The target was an LptE family protein from the PVC group.

Target sequence: MMSETKKTWVAGRLALGSLSLFLAAGCASYRVGSTVPDELRTIAVPVFENASGFPEIDATVTQYVLREFQREGTFKIASLEDASVKLLGKLVKSDLQSLNYDRNFGSRTSEYRYALVAEITLVERGTGKLLIDGLPVKANTTFLTHGDMLTGMQDAGPRIAKELSRAIADAVLAHWAPRNE

Starting binder sequence: GFYFDDDDDDFELLYEQYYPDTDTYVAQYFYNLDDDDFVSLYAKRTGDRYYYQLFYFDDDGDLYYYYYQ

Predicted structure:
């Protein structure tokens, strides 16, 4: 009785060892804040189209977007041919707004807000379904100029591209994010 | 398309596209360094002119590039 019961318990404990492996697999699927289906976790990001009037900002934004997805980790970067989804972007507007101008003291220091707008489309590869369709995403930054607008804009370009890329990545992930609150 | 001499597995082609209106061919290549770092190569041909732009990030996450024709 006890010998056979102990062997049954040992076999049950080996089965529990297998269950522990199953639980570890369950823990491996424990990904906080991600509800992206497993079959849609590869993404391609072709270079964004640039209709913004800001020269060469398209390549810069694209690189920052790739980096945001790689750092976040839900999507693996893949080729356009292999990816389960593709993110198409079009930079449609850049806007420069004067914020501060003080002429009373002979100062020419000006503060500007620079804004960049992308329209993003997320396409499921196999079906052609538009998961996101032309969603506007905006970022802005501020900069000071001391009479040299070109230098101020050159310094602002990377900052706004970085901010826009974060907003774009967040918008893509938000498509599947649950709204708990 | 584009060709560059590499030792296989250096860069993975992410995409390529031809634009007939301007006789322009673009390609983007990707080389993964680790979990949060990579090198990207943008290649563009218009007619018989070639343009290459290599992108990389420093440890602070600042984007740098080198280009040549």
């Amino acid at each position: 009785m006890m010998s056979e019961t102990k062997k049954t318990w040992v076999a049950g404990r080996l089965a529990l060892g297998s269950l522990s492996l199953f639980l570890a697999a369950g823990c491996a699927s424990y990904r906080v804040g991600s509800t992206v289906p497993d079959e849609l976790r590869t993404i391609a990001v072709p270079v964004f189209e640039n209709a913004s009037g800001f020269p060469e900002i398209d390549a810069t934004v694209t690189q920052y977007v790739l980096r945001e997805f790689q750092r976040e980790g839900t999507f693996k970067i893949a080729s356009l041919e292999d990816a389960s989804v593709k993110l198409l972007g079009k930079l449609v507007k850049s806007d420069l707004q004067s914020l501060n101008y003080d002429r009373n003291f002979g100062s020419r220091t000006s503060e500007y807000r620079y804004a960049l707008v992308a329209e993003i489309t997320l396409v499921e590869r196999g079906t052609g379904k538009l998961l996101i369709d032309g969603l506007p995403v905006k970022a802005n930054t501020t900069f000071l100029t001391h009479g040299d607008m070109l230098t101020g804009m050159q310094d602002a370009g990377p900052r706004i591209a970085k901010e826009l890329s974060r907003a774009i990545a967040d918008a893509v992930l938000a498509h599947w994010a649950p709204r708990n609150e | 398309g584009f060709y560059f001499d590499d030792d296989d597995d250096d860069f993975e082609l992410l995409y390529e596209q031809y634009y007939p209106d301007t006789d322009t061919y673009v390609a983007q290549y990707f080389y993964n360094l680790d979990d949060d770092d990579f090198v990207s190569l943008y290649a563009k041909r218009t007619g018989d002119r070639y343009y290459y732009q290599l992108f990389y990030f420093d440890d602070d996450g600042d984007l740098y590039y080198y280009y040549y024709q």

All structures and binding effects described here are model predictions, and experiments might show something different.

## Design 1: D6L and Q53I

In the starting binder, loop residue D6 made no lasting contact, while Q53 on strand 4 grazed target A59. The model predicted that D6L with Q53I weakened the interface, so the starting binder remained the incumbent. The variant could not be placed reliably, leaving no contacts to explain the loss.

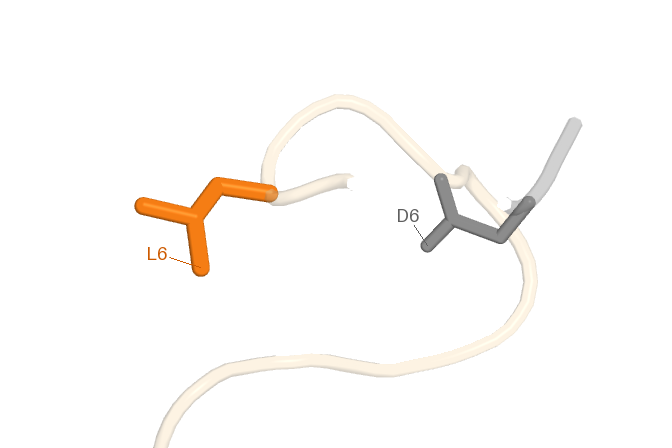
D6L, overlaid on the earlier pose, with the old side chain gray and the new one orange; target residues, blue in other close-ups, are too distant to appear. These views use one predicted model apiece and draw its polar contacts as dashes; the text follows the consensus of the predictions, so the two can differ.

## Design 2: D35I and F38L

The binder's loop residue D35 brushed target Q70, and F38 on strand 3 rested against the target's helical L66 and R67. Introducing D35I and F38L gave much looser predicted binding. No dependable pose emerged. Leucine may have been too short to cover the helix, or isoleucine may have distorted the loop.

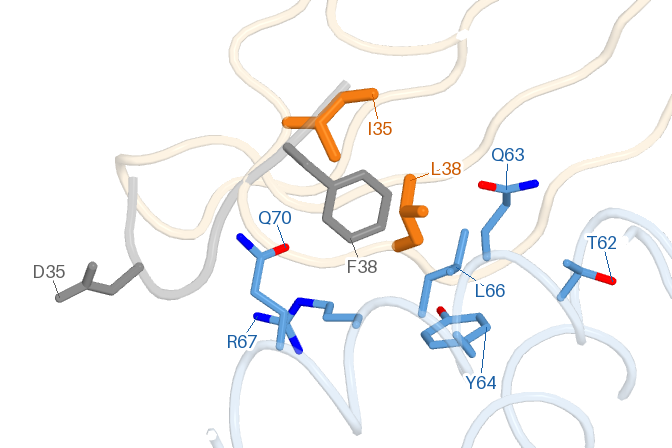
F38L and D35I, overlaid on the earlier pose, beside target T62, Q63, Y64, L66, R67 and Q70.

## Design 3: F38M and F55I

Two binder phenylalanines were replaced: F38, against target L66 and R67, and F55 on strand 4, against target A59 and Q63. The F38M and F55I variant was predicted to be a far stronger binder and became the incumbent.

M38 kept both neighbors and also reached target Q70, while I55 lay against target Q63 and Y64. Binder L14 and Q28 now met target L66, and the D36 backbone hydrogen-bonded to target R67, although binder Y15 and L63 gave up some contacts. Flexible methionine and compact isoleucine probably fitted the helix better than two rigid rings, but their contributions could not be separated.

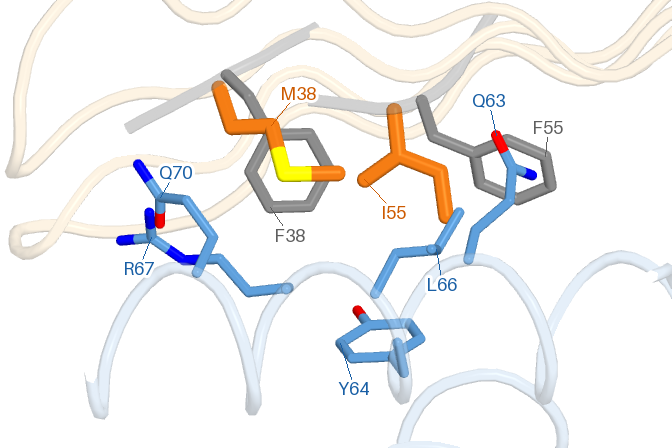
F38M and F55I beside target Q63, Y64, L66, R67 and Q70, with the old binder overlaid on the new pose.

## Design 4: S40A and I55K

Binder S40, on strand 3, hydrogen-bonded to target Q63, and I55 touched both Q63 and Y64. With S40A and I55K swapped in, the binder ended up far weaker in the prediction. It had no reliable placement. Alanine removed a bonding hydroxyl and lysine brought charge to a closely fitted site, and either could have been costly.

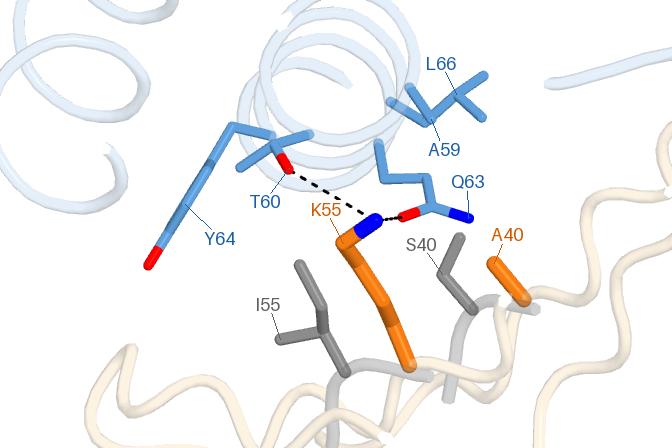
I55K and S40A with target A59, T60, Q63, Y64 and L66.

## Design 5: Y3D and M38F

Binder Y3 sat in a loop with no steady partner, whereas M38 spanned target L66, R67 and Q70. According to the model, Y3D with M38F weakened the interface.

D3 also found no partner. The restored F38 touched R67 and Q70 but missed L66, and target R67 lost its bond to the binder's D36 backbone and its salt bridge with D59. The ring seemed the likelier cause, though an effect of Y3D could not be excluded.

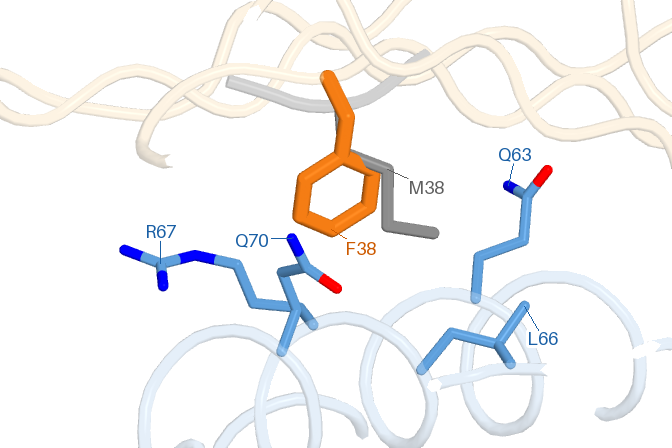
M38F with target Q63, L66, R67 and Q70.

## Design 6: D35E and Y51D

Binder D35 lay at the edge of target Q70, and Y51 on strand 4 leaned against target E56. Introducing D35E and Y51D loosened predicted binding greatly. The model settled on no clear arrangement. Repulsion between D51 and the acidic E56 was a plausible reason, although Y51D was not tested alone.

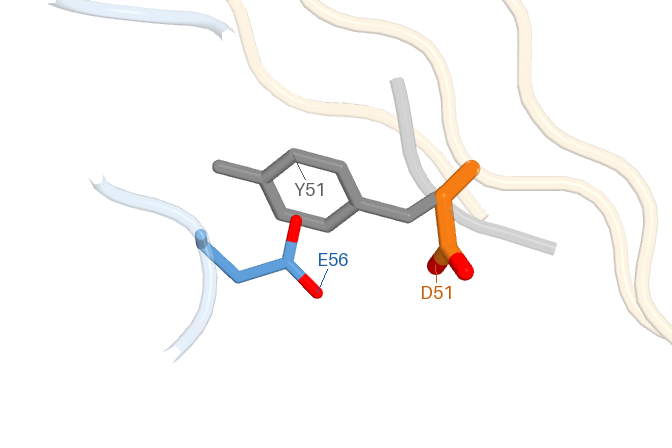
Y51D beside target E56.

## Design 7: F57W and Y66L

On the binder, F57 of strand 4 nestled against target Q63, Y64 and R67, while Y66 of strand 5 just reached target Q154. The F57W and Y66L variant was computed to be far weaker than the incumbent.

W57 kept the same neighbors and L66 had no steady contact, but the binder shifted and its D59 lost the salt bridge to target R67. The larger indole may have forced that movement.

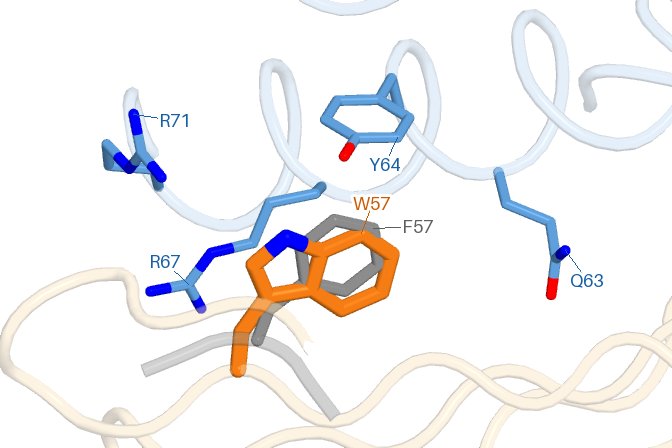
F57W with target Q63, Y64, R67 and R71.

## Design 8: D37N and F57M

Binder D37, on strand 3, bonded through its backbone to target Q70, and F57 covered target Q63, Y64 and R67. Swapping in D37N and F57M left a much weaker predicted binder, with no trustworthy pose. Asparagine could in principle keep a backbone bond, so loss of the flat ring at position 57 was the more likely explanation.

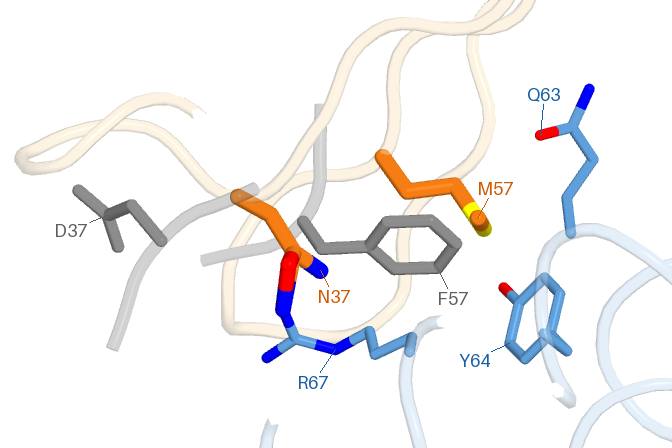
F57M and D37N with target Q63, Y64 and R67.

## Design 9: M38H and F57D

Binder M38 and F57 together covered the target helix from Q63 to Q70, both touching R67. The model indicated that M38H with F57D severely weakened the interface. It found no convincing placement. Aspartate might have paired with R67, but any such attraction apparently did not repay the loss of two nonpolar side chains.

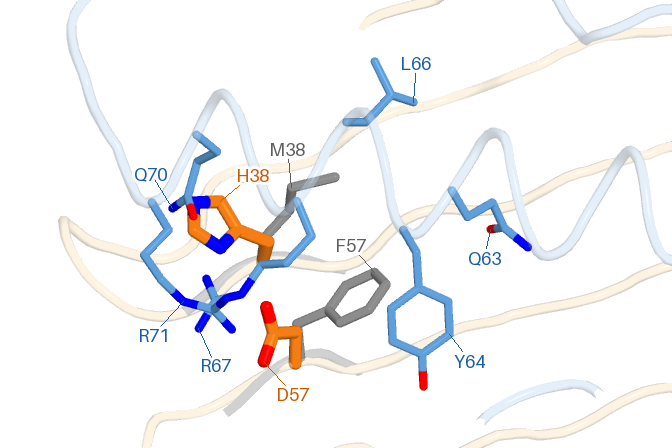
F57D and M38H, overlaid on the earlier pose, with target Q63, Y64, L66, R67, Q70 and R71.

## Design 10: F4Y and D36W

Both positions lay in binder loops: F4 had no persistent contact, and the D36 backbone bonded to target R67. Introducing F4Y and D36W produced far looser modelled binding. The resulting pose was too uncertain to interpret. Aspartate often stabilizes turns, so bulky tryptophan may have disturbed the loop that presented this backbone.

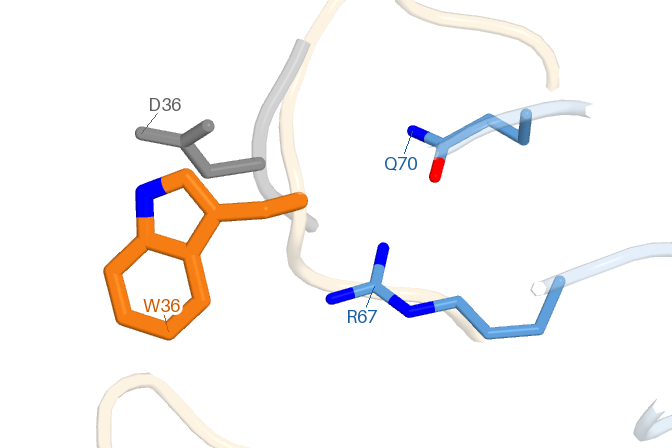
D36W, overlaid on the earlier pose, near target R67 and Q70.

## Design 11: L14V and N32Q

Binder L14, on strand 1, touched target L66 and I77 and paired backbone to backbone with target L80. On strand 2, N32 hydrogen-bonded to target Q70. The L14V and N32Q variant was predicted to bind about as well as the incumbent, which was retained.

V14 kept only I77, while Q32 preserved the bond to Q70 and also lay against it. The binder's L41 backbone lost a bond to target Q63. Either both conservative substitutions were tolerated, or a gain offset a loss.

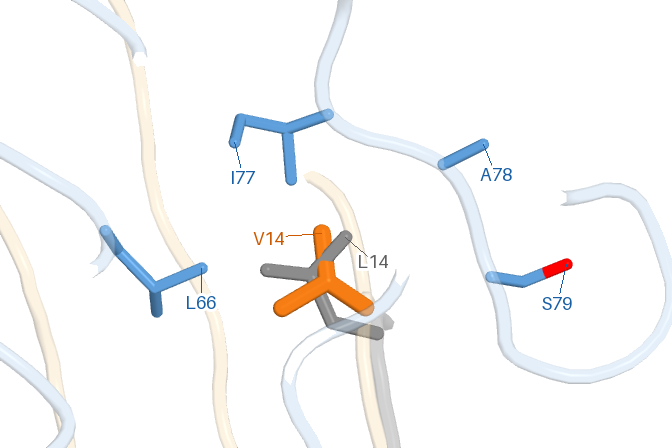
L14V with target L66, I77, A78 and S79.

## Design 12: M38F and Q53M

In the incumbent, M38 met target L66, R67 and Q70, while Q53 touched target A59 and T60 and hydrogen-bonded to T60 and Q63. With M38F and Q53M swapped in, the binder came out far weaker in the model and could not be positioned with confidence. The drop exceeded that of design 5, which also carried M38F, suggesting an added cost from losing the glutamine's hydrogen bonds.

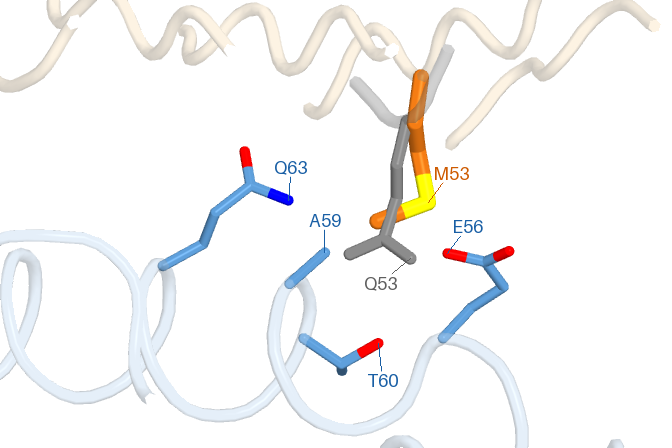
Q53M, overlaid on the earlier pose, with target E56, A59, T60 and Q63.

## Design 13: M38F and Y42F

Binder M38, beside target L66, R67 and Q70, was changed along with Y42, which lay on strand 3 against target V47 and A59. The model predicted that M38F with Y42F greatly weakened the interface.

F38 again missed L66, while F42 kept its neighbors and added target Q63. The pose moved, bringing binder F30 against target Q70 and breaking the hydrogen bonds from binder N32 to Q70 and from the L41 backbone to Q63. The missing hydroxyl may have compounded a poor fit at position 38, though it had made no evident bond to the target.

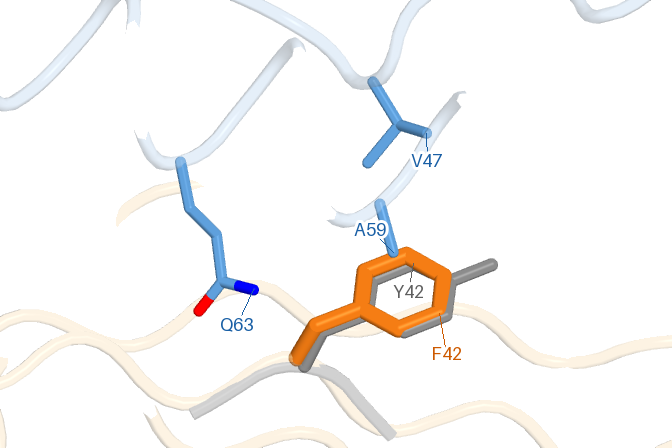
Y42F with target V47, A59 and Q63, with the old binder overlaid on the new pose.

## Design 14: Q28M and D58T

Binder Q28, on strand 2, touched target L66, and D58 on strand 4 skimmed target R67. Introducing Q28M and D58T gave tighter predicted binding, and this design became the incumbent.

M28 reached across target V47, T62, Q63 and L66, whereas T58 stayed marginal. Target Q63 gained bonds to the backbones of binder S40 and Q53 and lost one to L41, while Q53 let go of target A59 and the T60 backbone. Methionine plausibly suited the nonpolar V47 and L66 better than an amide had, although neither substitution was tested alone.

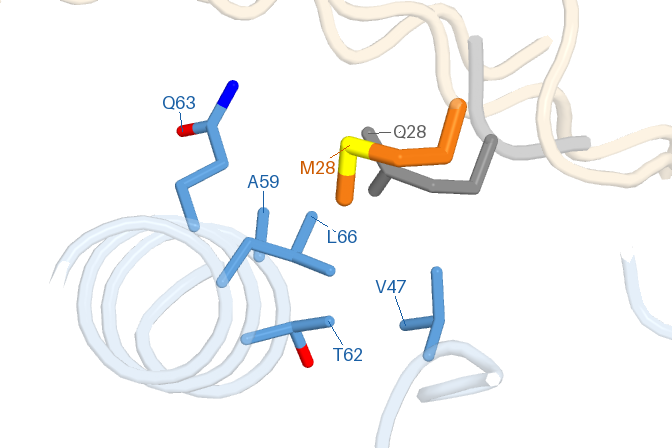
Q28M with target V47, A59, T62, Q63 and L66.

## Design 15: D37N and Q53I

The binder's D37 backbone bonded to target Q70, and Q53 hydrogen-bonded to target T60 and Q63. The D37N and Q53I variant was predicted to be a far weaker binder than the incumbent.

N37 had no steady contact. I53 touched Q63 and kept its backbone bond, but the side-chain bonds were gone. The binder shifted, its F30 leaving target I77 for L66, R67 and Q70, and its D36 losing backbone bonds to R67 and Q70. Loss of the polar anchor at position 53 may have allowed this slip.

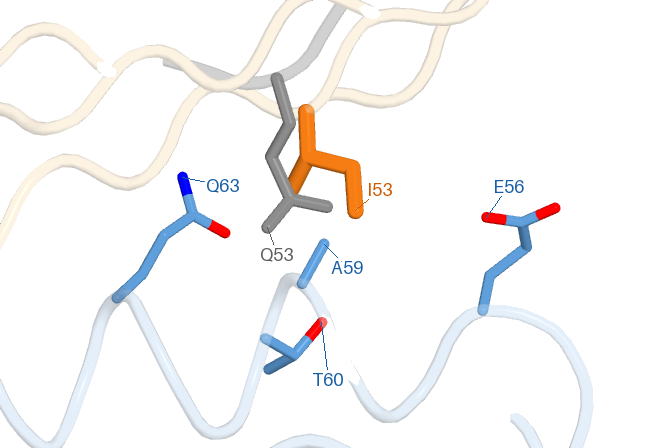
Q53I with target E56, A59, T60 and Q63.

## Design 16: F30L and D37N

Binder F30, on strand 2, rested on target I77, and D37 held its backbone bond to target Q70. With F30L and D37N swapped in, the binder was expected to bind much like the incumbent, which stayed in place.

L30 still met I77. N37 only grazed target R67 and Q70, and Q70 bonded to the binder's D35 backbone instead of those at positions 36 and 37. This apparent tolerance of D37N pointed toward F57M and Q53I as the main liabilities in designs 8 and 15.

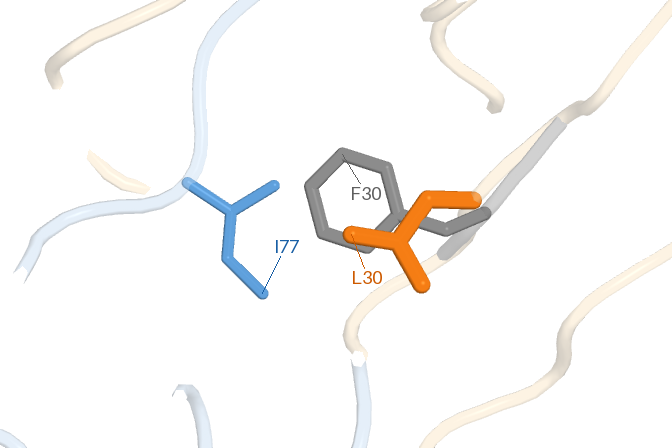
F30L beside target I77.

## What the predictions favored

The best binder was design 14, which carried Q28M, F38M, F55I and D58T. It had a confidently modelled interface and was predicted to bind far better than the start.

Final sequence: GFYFDDDDDDFELLYEQYYPDTDTYVAMYFYNLDDDDMVSLYAKRTGDRYYYQLIYFTDDGDLYYYYYQ

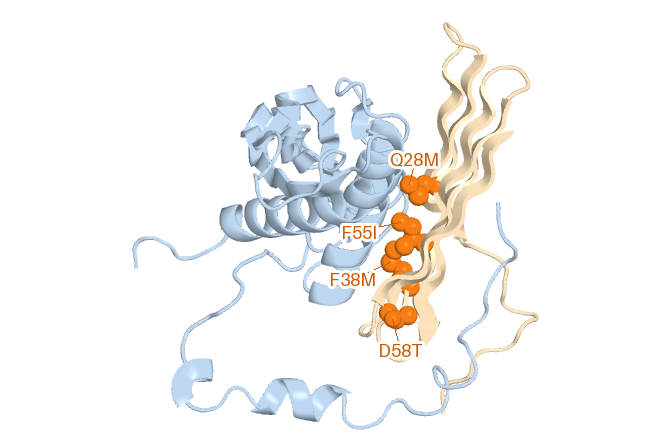
The final complex, with the target pale blue, the binder pale orange and the substituted side chains as orange spheres.

The predictions favored a sheet that laid well-fitted nonpolar side chains along the target helix from T62 to Q70: flexible methionine at binder positions 28 and 38, isoleucine at 55 and phenylalanine at 57. Beside these, they favored keeping the binder's S40 and Q53 for hydrogen bonds to target Q63 and, from Q53, to T60. The best design also retained Y42 against target V47 and A59, Y51 and a salt-bridging K44 at target E56, and the D36 backbone and acidic D59 at target R67.

Conservative substitutions at binder positions 14, 30, 32 and 37 were tolerated in the pairs tried. The predictions disfavored designs with phenylalanine, leucine or histidine at 38, a nonpolar residue at 53, charge at 55 or 57, tryptophan or methionine at 57, bulk at 36, or an acid facing target E56. Because every design changed two residues, each of these single-position preferences remained an inference.